The target is a surface-adhesin protein E-like domain-containing protein from Betaproteobacteria. Its site is a broad surface, mostly strands and loops, mixing aromatic, aliphatic and charged side chains.

Target sequence: MQKLIYIVLFLLFSSQALAEWTLIFANDETDAKYYVDLSSLNKRKETIRMMTLEDYTAPEIAKKGQKKISYNSVKTLSEFNCGLETMRVLSYSVYKNQMAFGEPILSKGIPFEWSKVNHNTVNDAYLNIACNEI

Starting minibinder, 74 residues: EPRVLFRLTREAAEALLRRFARSADLFFGGDDDDDEILFEVLVFQLLRQYRSSGGDDDDVFELAEEFFRRYRRR

The predicted pose of the binder on its target:
Amino acid sequence: MQKLIYIVLFLLFSSQALAEWTLIFANDETDAKYYVDLSSLNKRKETIRMMTLEDYTAPEIAKKGQKKISYNSVKTLSEFNCGLETMRVLSYSVYKNQMAFGEPILSKGIPFEWSKVNHNTVNDAYLNIACNEI
Amino acid sequence: EPRVLFRLTREAAEALLRRFARSADLFFGGDDDDDEILFEVLVFQLLRQYRSSGGDDDDVFELAEEFFRRYRRR
């Protein structure tokens, strides 16, 4: 019985959904790689939500006064209106580690204003992926 | 291998920065000291996108300095 209990607990832990990052853009001239989590797609009435990730090859620094953080990835929940070709950010999570590993060091859920998605941007690639339900 | 097709003009980058600046009031409503740090992270994301679009490095630094100068006066 105790062995079965441990096996069941292990299987439950192992079956938890983990983010699956799909690389959509990187080149040798940028310090950042851009990913989407297709399993995070969440269709709403007129919009769709998707997690995206920006991952950096070297730590980035941000400051306020004497407070300073070092971070290597940023996970973003975005919402897209496919018909209007607009988007907004719903939340940000900043991570010390690459690939959003571990706990975020900062996070904020702020519904940004909707804005037009400009052609030939990373956000345009996100819009097309989310709206084609790949 | 994917091609880099991202293009963002200086004018479009400025317009996106102004939209982030309008959101700055949401960050600086007095909720958390970390909000200013997060805002800087978001601005640098936008500036990296401009650079990835073939933007000149001197333009990136100029846009960043002008934006933070105007923003931090608030």

None of these binders has been made or tested; all structures and outcomes are computed. Each design modifies the best design so far and is compared with it. Residues belong to the binder unless marked as the target's.

## Design 1

When it comes to L8→Q + D35→Q + Q49→W, predicted binding gets worse. The complex cannot be modelled reliably, so the cause is uncertain, but glutamine lacks the charge that pairs D35 with target K108. The starting design stays.

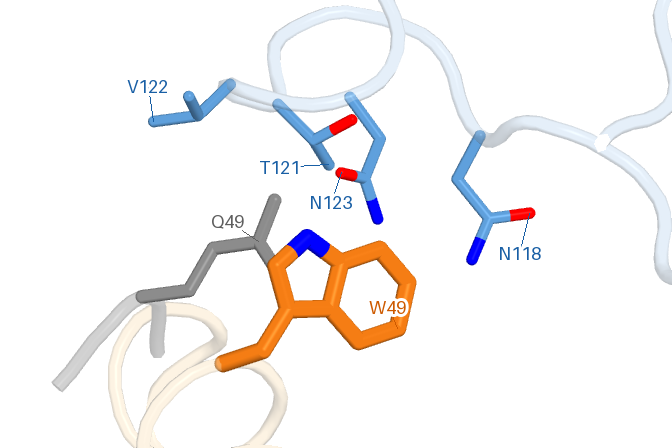
Q49→W beside target T121, V122 and N123, with the old side chain gray, the new one orange and target residues blue. These views use one predicted model apiece and draw its polar contacts as dashes; only those that persist from model to model count as bonds in the text.

## Design 2

The L5→K + D33→Q mutant looks like a wash in the predictions and is set aside. Both positions are peripheral: loop residue 5 loses a glancing contact with target N120, while residue 33 only brushes the target around K64 in either form.

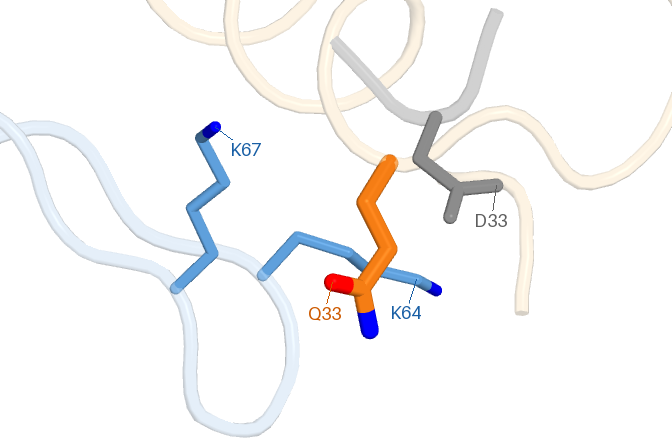
D33→Q near target K64 and K67.

## Design 3

With R19→L + F27→L + Q45→Y, the binder is predicted to bind less tightly. Originally, R19 meets target S115, F27 covers target I110 and F112, and Q45 lies against target E54 and V74. No dependable structure shows which change matters, and none is kept.

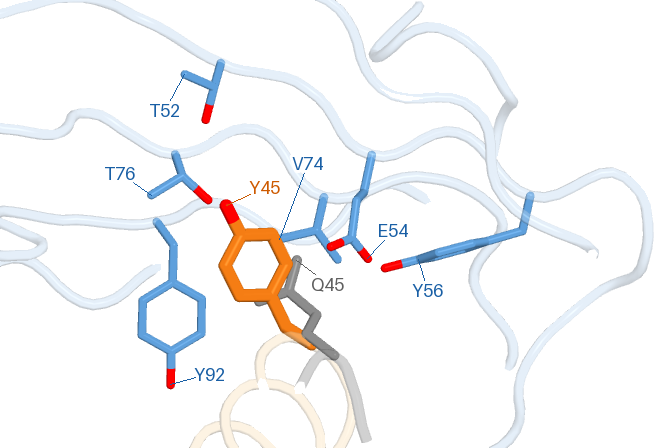
Q45→Y among target E54, Y56, V74 and Y92.

## Design 4

Due to A12→E + I37→F, the modelled interaction is greatly reinforced, and both substitutions carry forward. On helix 2, F37 retains contact with target A62, K64, I69 and L106 and also reaches target Y71, V94 and I105. The larger ring plausibly fills this mostly hydrophobic pocket better. E12 only grazes target N120, although neither substitution is tried alone.

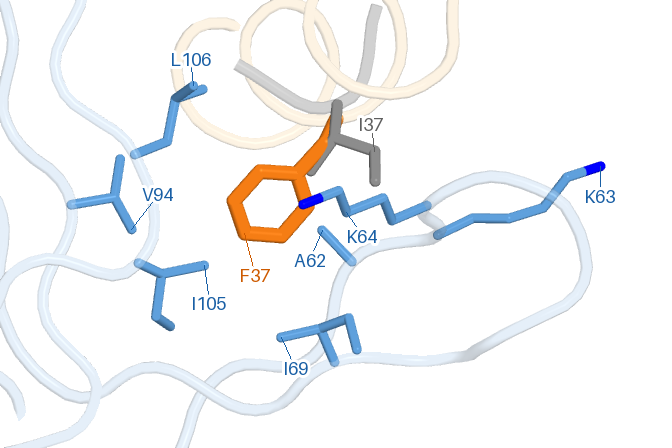
I37→F among target A62, I69, V94, I105 and L106.

## Design 5

E1→L + L42→I + R48→N is expected to strengthen the complex, giving a new best design so far. L1 brushes target T22 and L23, while nearby P2 and V4 gain contacts with target I129 and I24, respectively. Residue 42 stays against target Y92. N48 gives up arginine's salt bridges to target E54 and E60 and meets target A32. Better N-terminal packing may offset that loss.

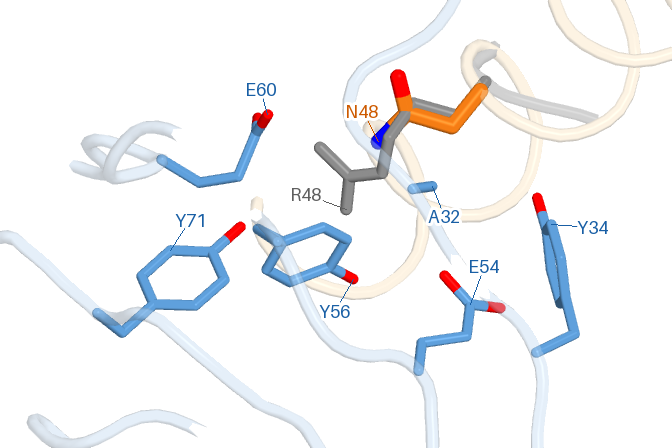
R48→N near target A32, E54, Y56 and E60.

## Design 6

In the computational screen, R19→F + F27→V + D33→E is predicted to weaken binding and is dropped. F19 rests on target S115 but cannot reproduce arginine's hydrogen bond to the target K116 backbone. Residue 27 exchanges target P111, F112 and E113 for target I110, while E33 adds contact with target K64. The losses along helix 1 may outweigh the gains.

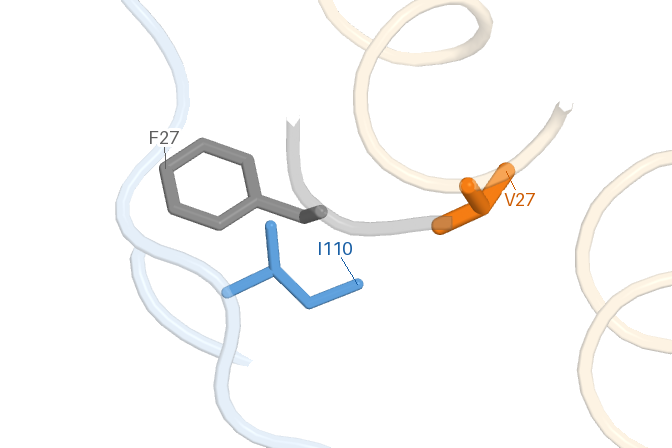
F27→V beside target I110, with the old binder laid onto the new pose.

## Design 7

As for R7→Y + F20→I + E36→Q, computed binding gets worse, so design 5 stays. Residue 7 keeps its hydrogen bond to target N120, which involves only backbone atoms. However, I20 scarcely reaches target F112, and neutral Q36 loses the salt bridge to target K63. Either loss could contribute.

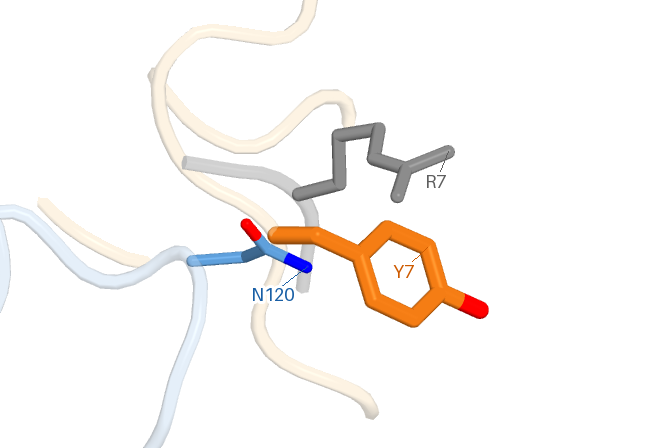
R7→Y beside target N120.

## Design 8

The E12→Y + L26→N + F27→I mutant looks like a step backward in the predictions and is discarded. Y12 gains a hydrogen bond to target N118, N26 loses a faint contact with target E113, and I27 covers target I110, P111 and F112. These changes do not readily explain the decline, though elsewhere R19 loses its bond to target K116.

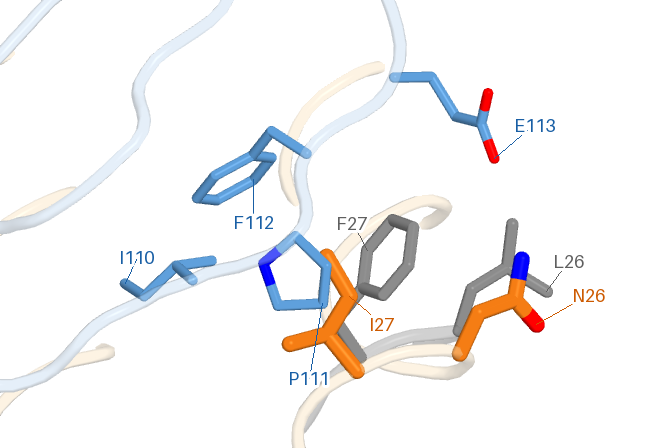
F27→I + L26→N beside target I110, P111, F112 and E113.

## Design 9

With S23→Q + E40→R + F44→R, the modelled binder appears to bind less tightly, and design 5 stands. Q23 makes fuller contact with target F112, but R40 loses the hydrogen bond to the target K63 backbone. R44 trades packing against target A62 for a salt bridge with target E60. Positive charge beside the target's lysines may be unfavorable.

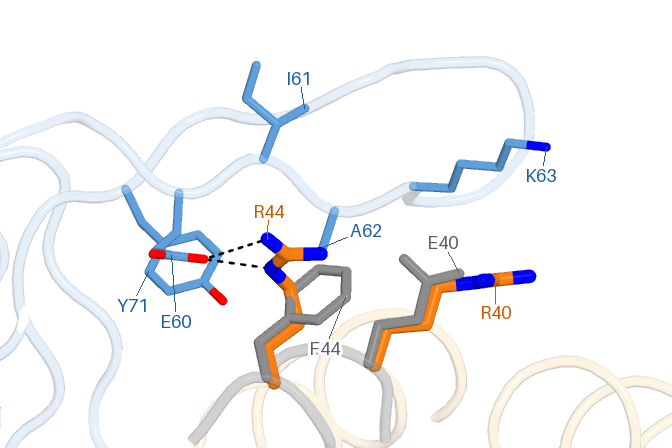
F44→R + E40→R near target E60, A62 and K63.

## Design 10

Due to L1→G + E36→D + R51→Q, the predicted interaction is severely undermined, and the set is dropped. G1 makes no lasting contact, and P2 and V4 lose target I129 and I24, suggesting a loosened N-terminus. The shorter D36 shifts its salt bridge from target K63 to K64, while residue 51 stays against target T30.

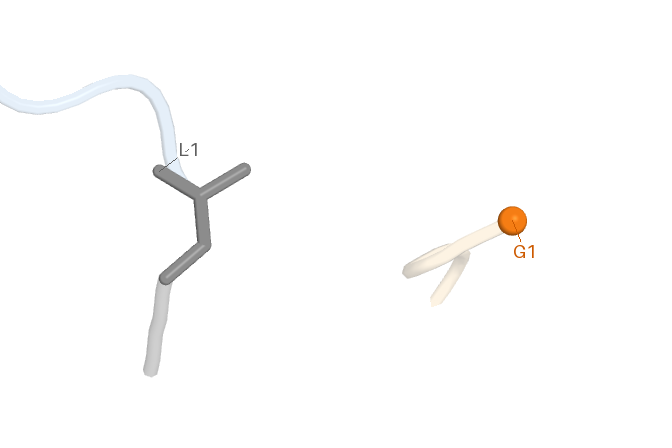
L1→G, with the old binder laid onto the new pose and no target residue close enough to draw.

## Design 11

F37→M + L38→I + S52→N is expected to weaken the complex and is not kept. M37 no longer reaches target Y71, V94 or I105, and I38 loses target Y92 and I110. N52 hydrogen-bonds to target T30 and Y34, apparently without making up for the reduced hydrophobic packing.

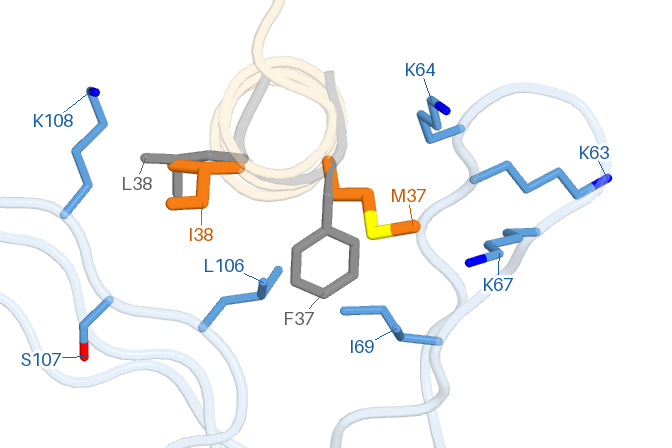
F37→M + L38→I near target I69, L106, S107 and K108.

## Design 12

In the screen, F6→N + V41→I + Q49→S is predicted to weaken binding sharply, leaving design 5 in place. No reliable complex emerges. Asparagine removes a ring nestled against target F25, Y34 and V122, isoleucine may crowd target Y71 and V94, and serine may be too short to bond with the target V122 backbone.

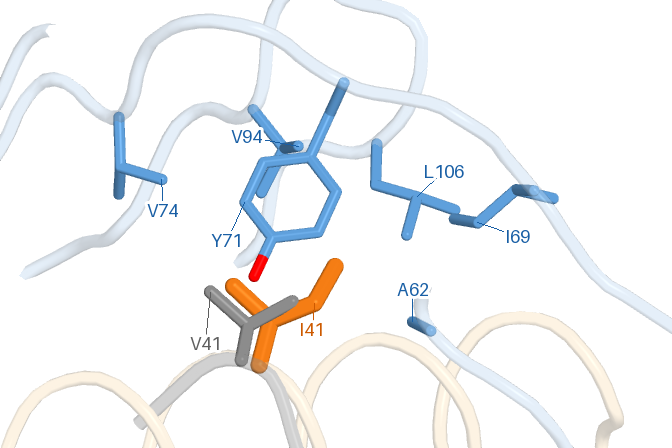
V41→I among target Y71, V74 and V94.

## Design 13

When it comes to S23→Q + F27→V + D33→E, predicted binding gets better, making this the best design so far. Q23 lies against target F112, which serine hardly reaches. V27 retains target P111 and F112, and E33 stays on target G65.

Design 6 shares the last two substitutions, so the difference lies in gaining Q23, keeping R19, or both. Q23 also appears in design 9, so it does not guarantee a gain.

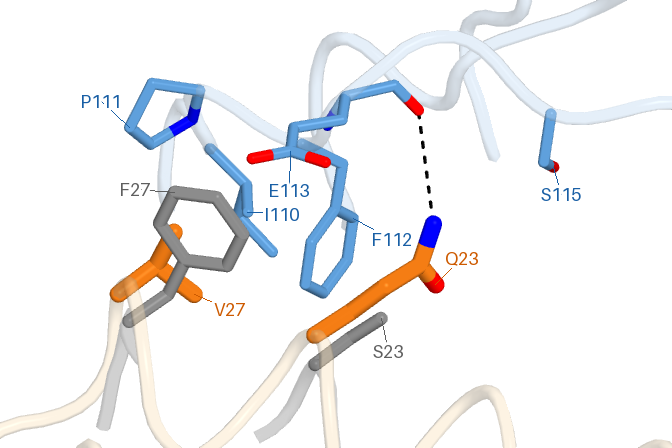
F27→V + S23→Q beside target P111, F112 and E113.

## Design 14

The D35→P + S52→G mutant looks like a large step backward in the predictions and is discarded. P35 loses the salt bridge to target K108, and G52 loses its hydrogen bond and packing with target Y34. Both replacements can also destabilize helices, which might explain why F37 loses target Y71 and F44 loses target A62.

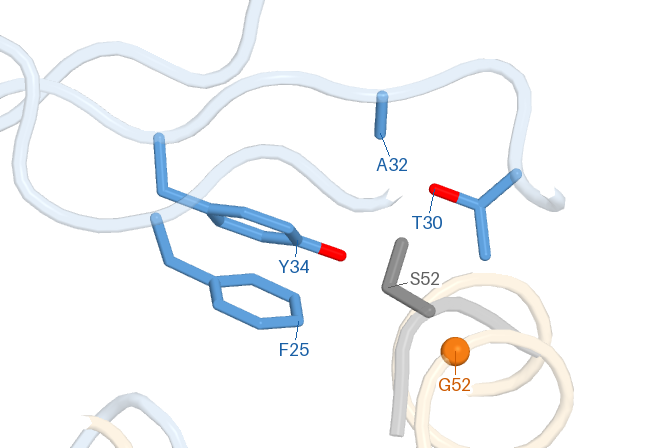
S52→G near target F25, T30, A32 and Y34.

## Design 15

With R7→T + E40→R + Q45→L, the binder is predicted to bind far less tightly, so design 13 stays. The new contacts cannot be established. Leucine cannot replace Q45's hydrogen bond to target E54, and R40 again reverses the charge beside target K63; either could contribute.

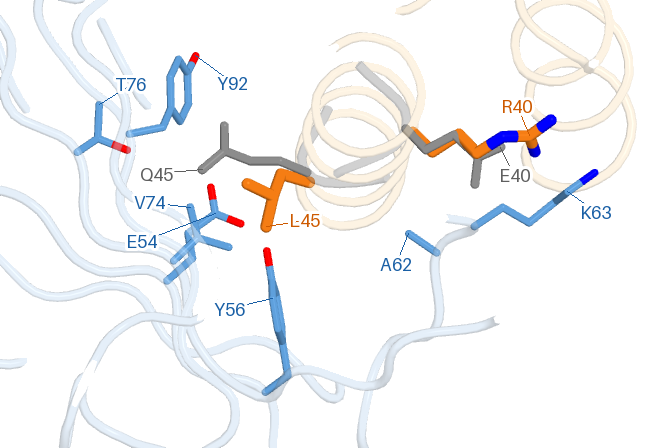
Q45→L + E40→R near target E54 and K63, with the variant laid onto the earlier design's pose.

## Design 16

Due to F37→L + E40→P + Q49→R, the computed interaction is badly undermined, and none is retained. Without a trustworthy structure, the reasons are tentative: leucine may underfill the pocket, proline may distort helix 2 where E40 bonds to target K63, and arginine may not fit where Q49 bonds to target E54.

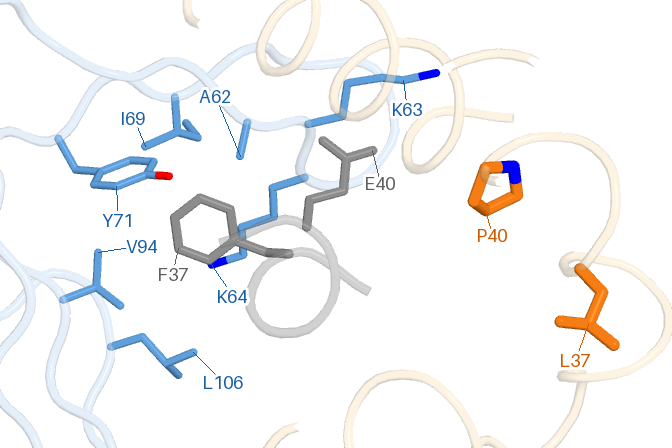
F37→L + E40→P near target K63, Y71 and V94, with the variant laid onto the earlier design's pose.

## Design 17

L16→E + L26→K + R74→Q is expected to leave the complex about as strong and is not adopted. E16 stays against target T121 and adds a hydrogen bond to target N118, K26 forms a salt bridge with target E113, and residue 74 remains off the interface. The new polar pairs may only repay the cost of shedding water.

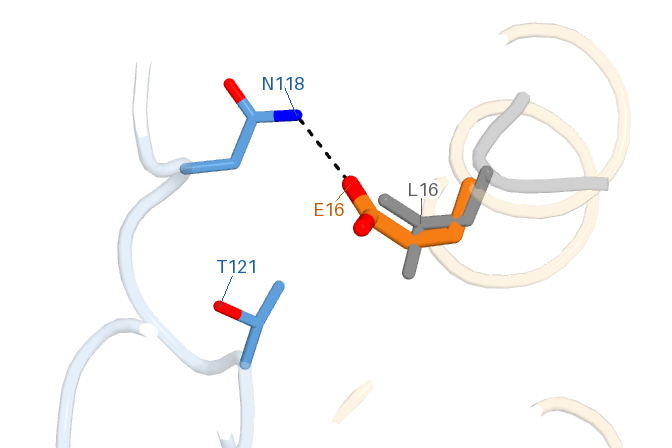
L16→E beside target N118 and T121.

## What the predictions favor

Design 13 is the overall best, with predicted binding far better than at the start. It combines the substitutions of designs 4, 5 and 13.

Final sequence: LPRVLFRLTREEAEALLRRFARQADLVFGGDDEDDEFLFEVIVFQLLNQYRSSGGDDDDVFELAEEFFRRYRRR

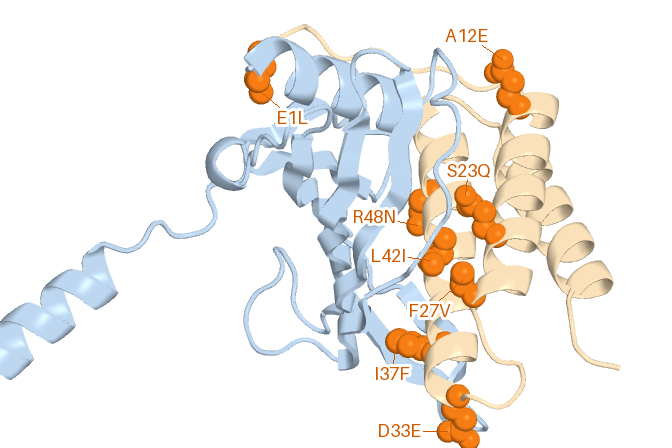
The final complex, with the target pale blue, the binder pale orange and side chains that differ from the start as orange spheres.

Because substitutions come in groups, individual preferences are inferred. The predictions favor a hydrophobic center on helix 2: an aromatic ring at 37 reaching target Y71, V94 and I105, supported by aliphatic L38, V41 and I42 and by F44. Around it, they favor acidic D34, D35 and E40 facing target K64, K108 and K63, respectively. Neutral hydrogen-bonding side chains at 45, 48, 49 and 52 suit target E54 and Y34.

On helix 1, F20, Q23 and V27 gather around target F112, while R19 bonds to the target K116 backbone. The N-terminal loop supplies hydrophobic packing through L1, V4 and F6, plus a backbone bond from residue 7 to target N120.

The predictions argue against replacing the rings at 6, 20 or 37, putting arginine at 40 or bulky hydrophobic groups at 45, and introducing proline or glycine into helix 2. Extra polar contacts at the rim offer little predicted benefit.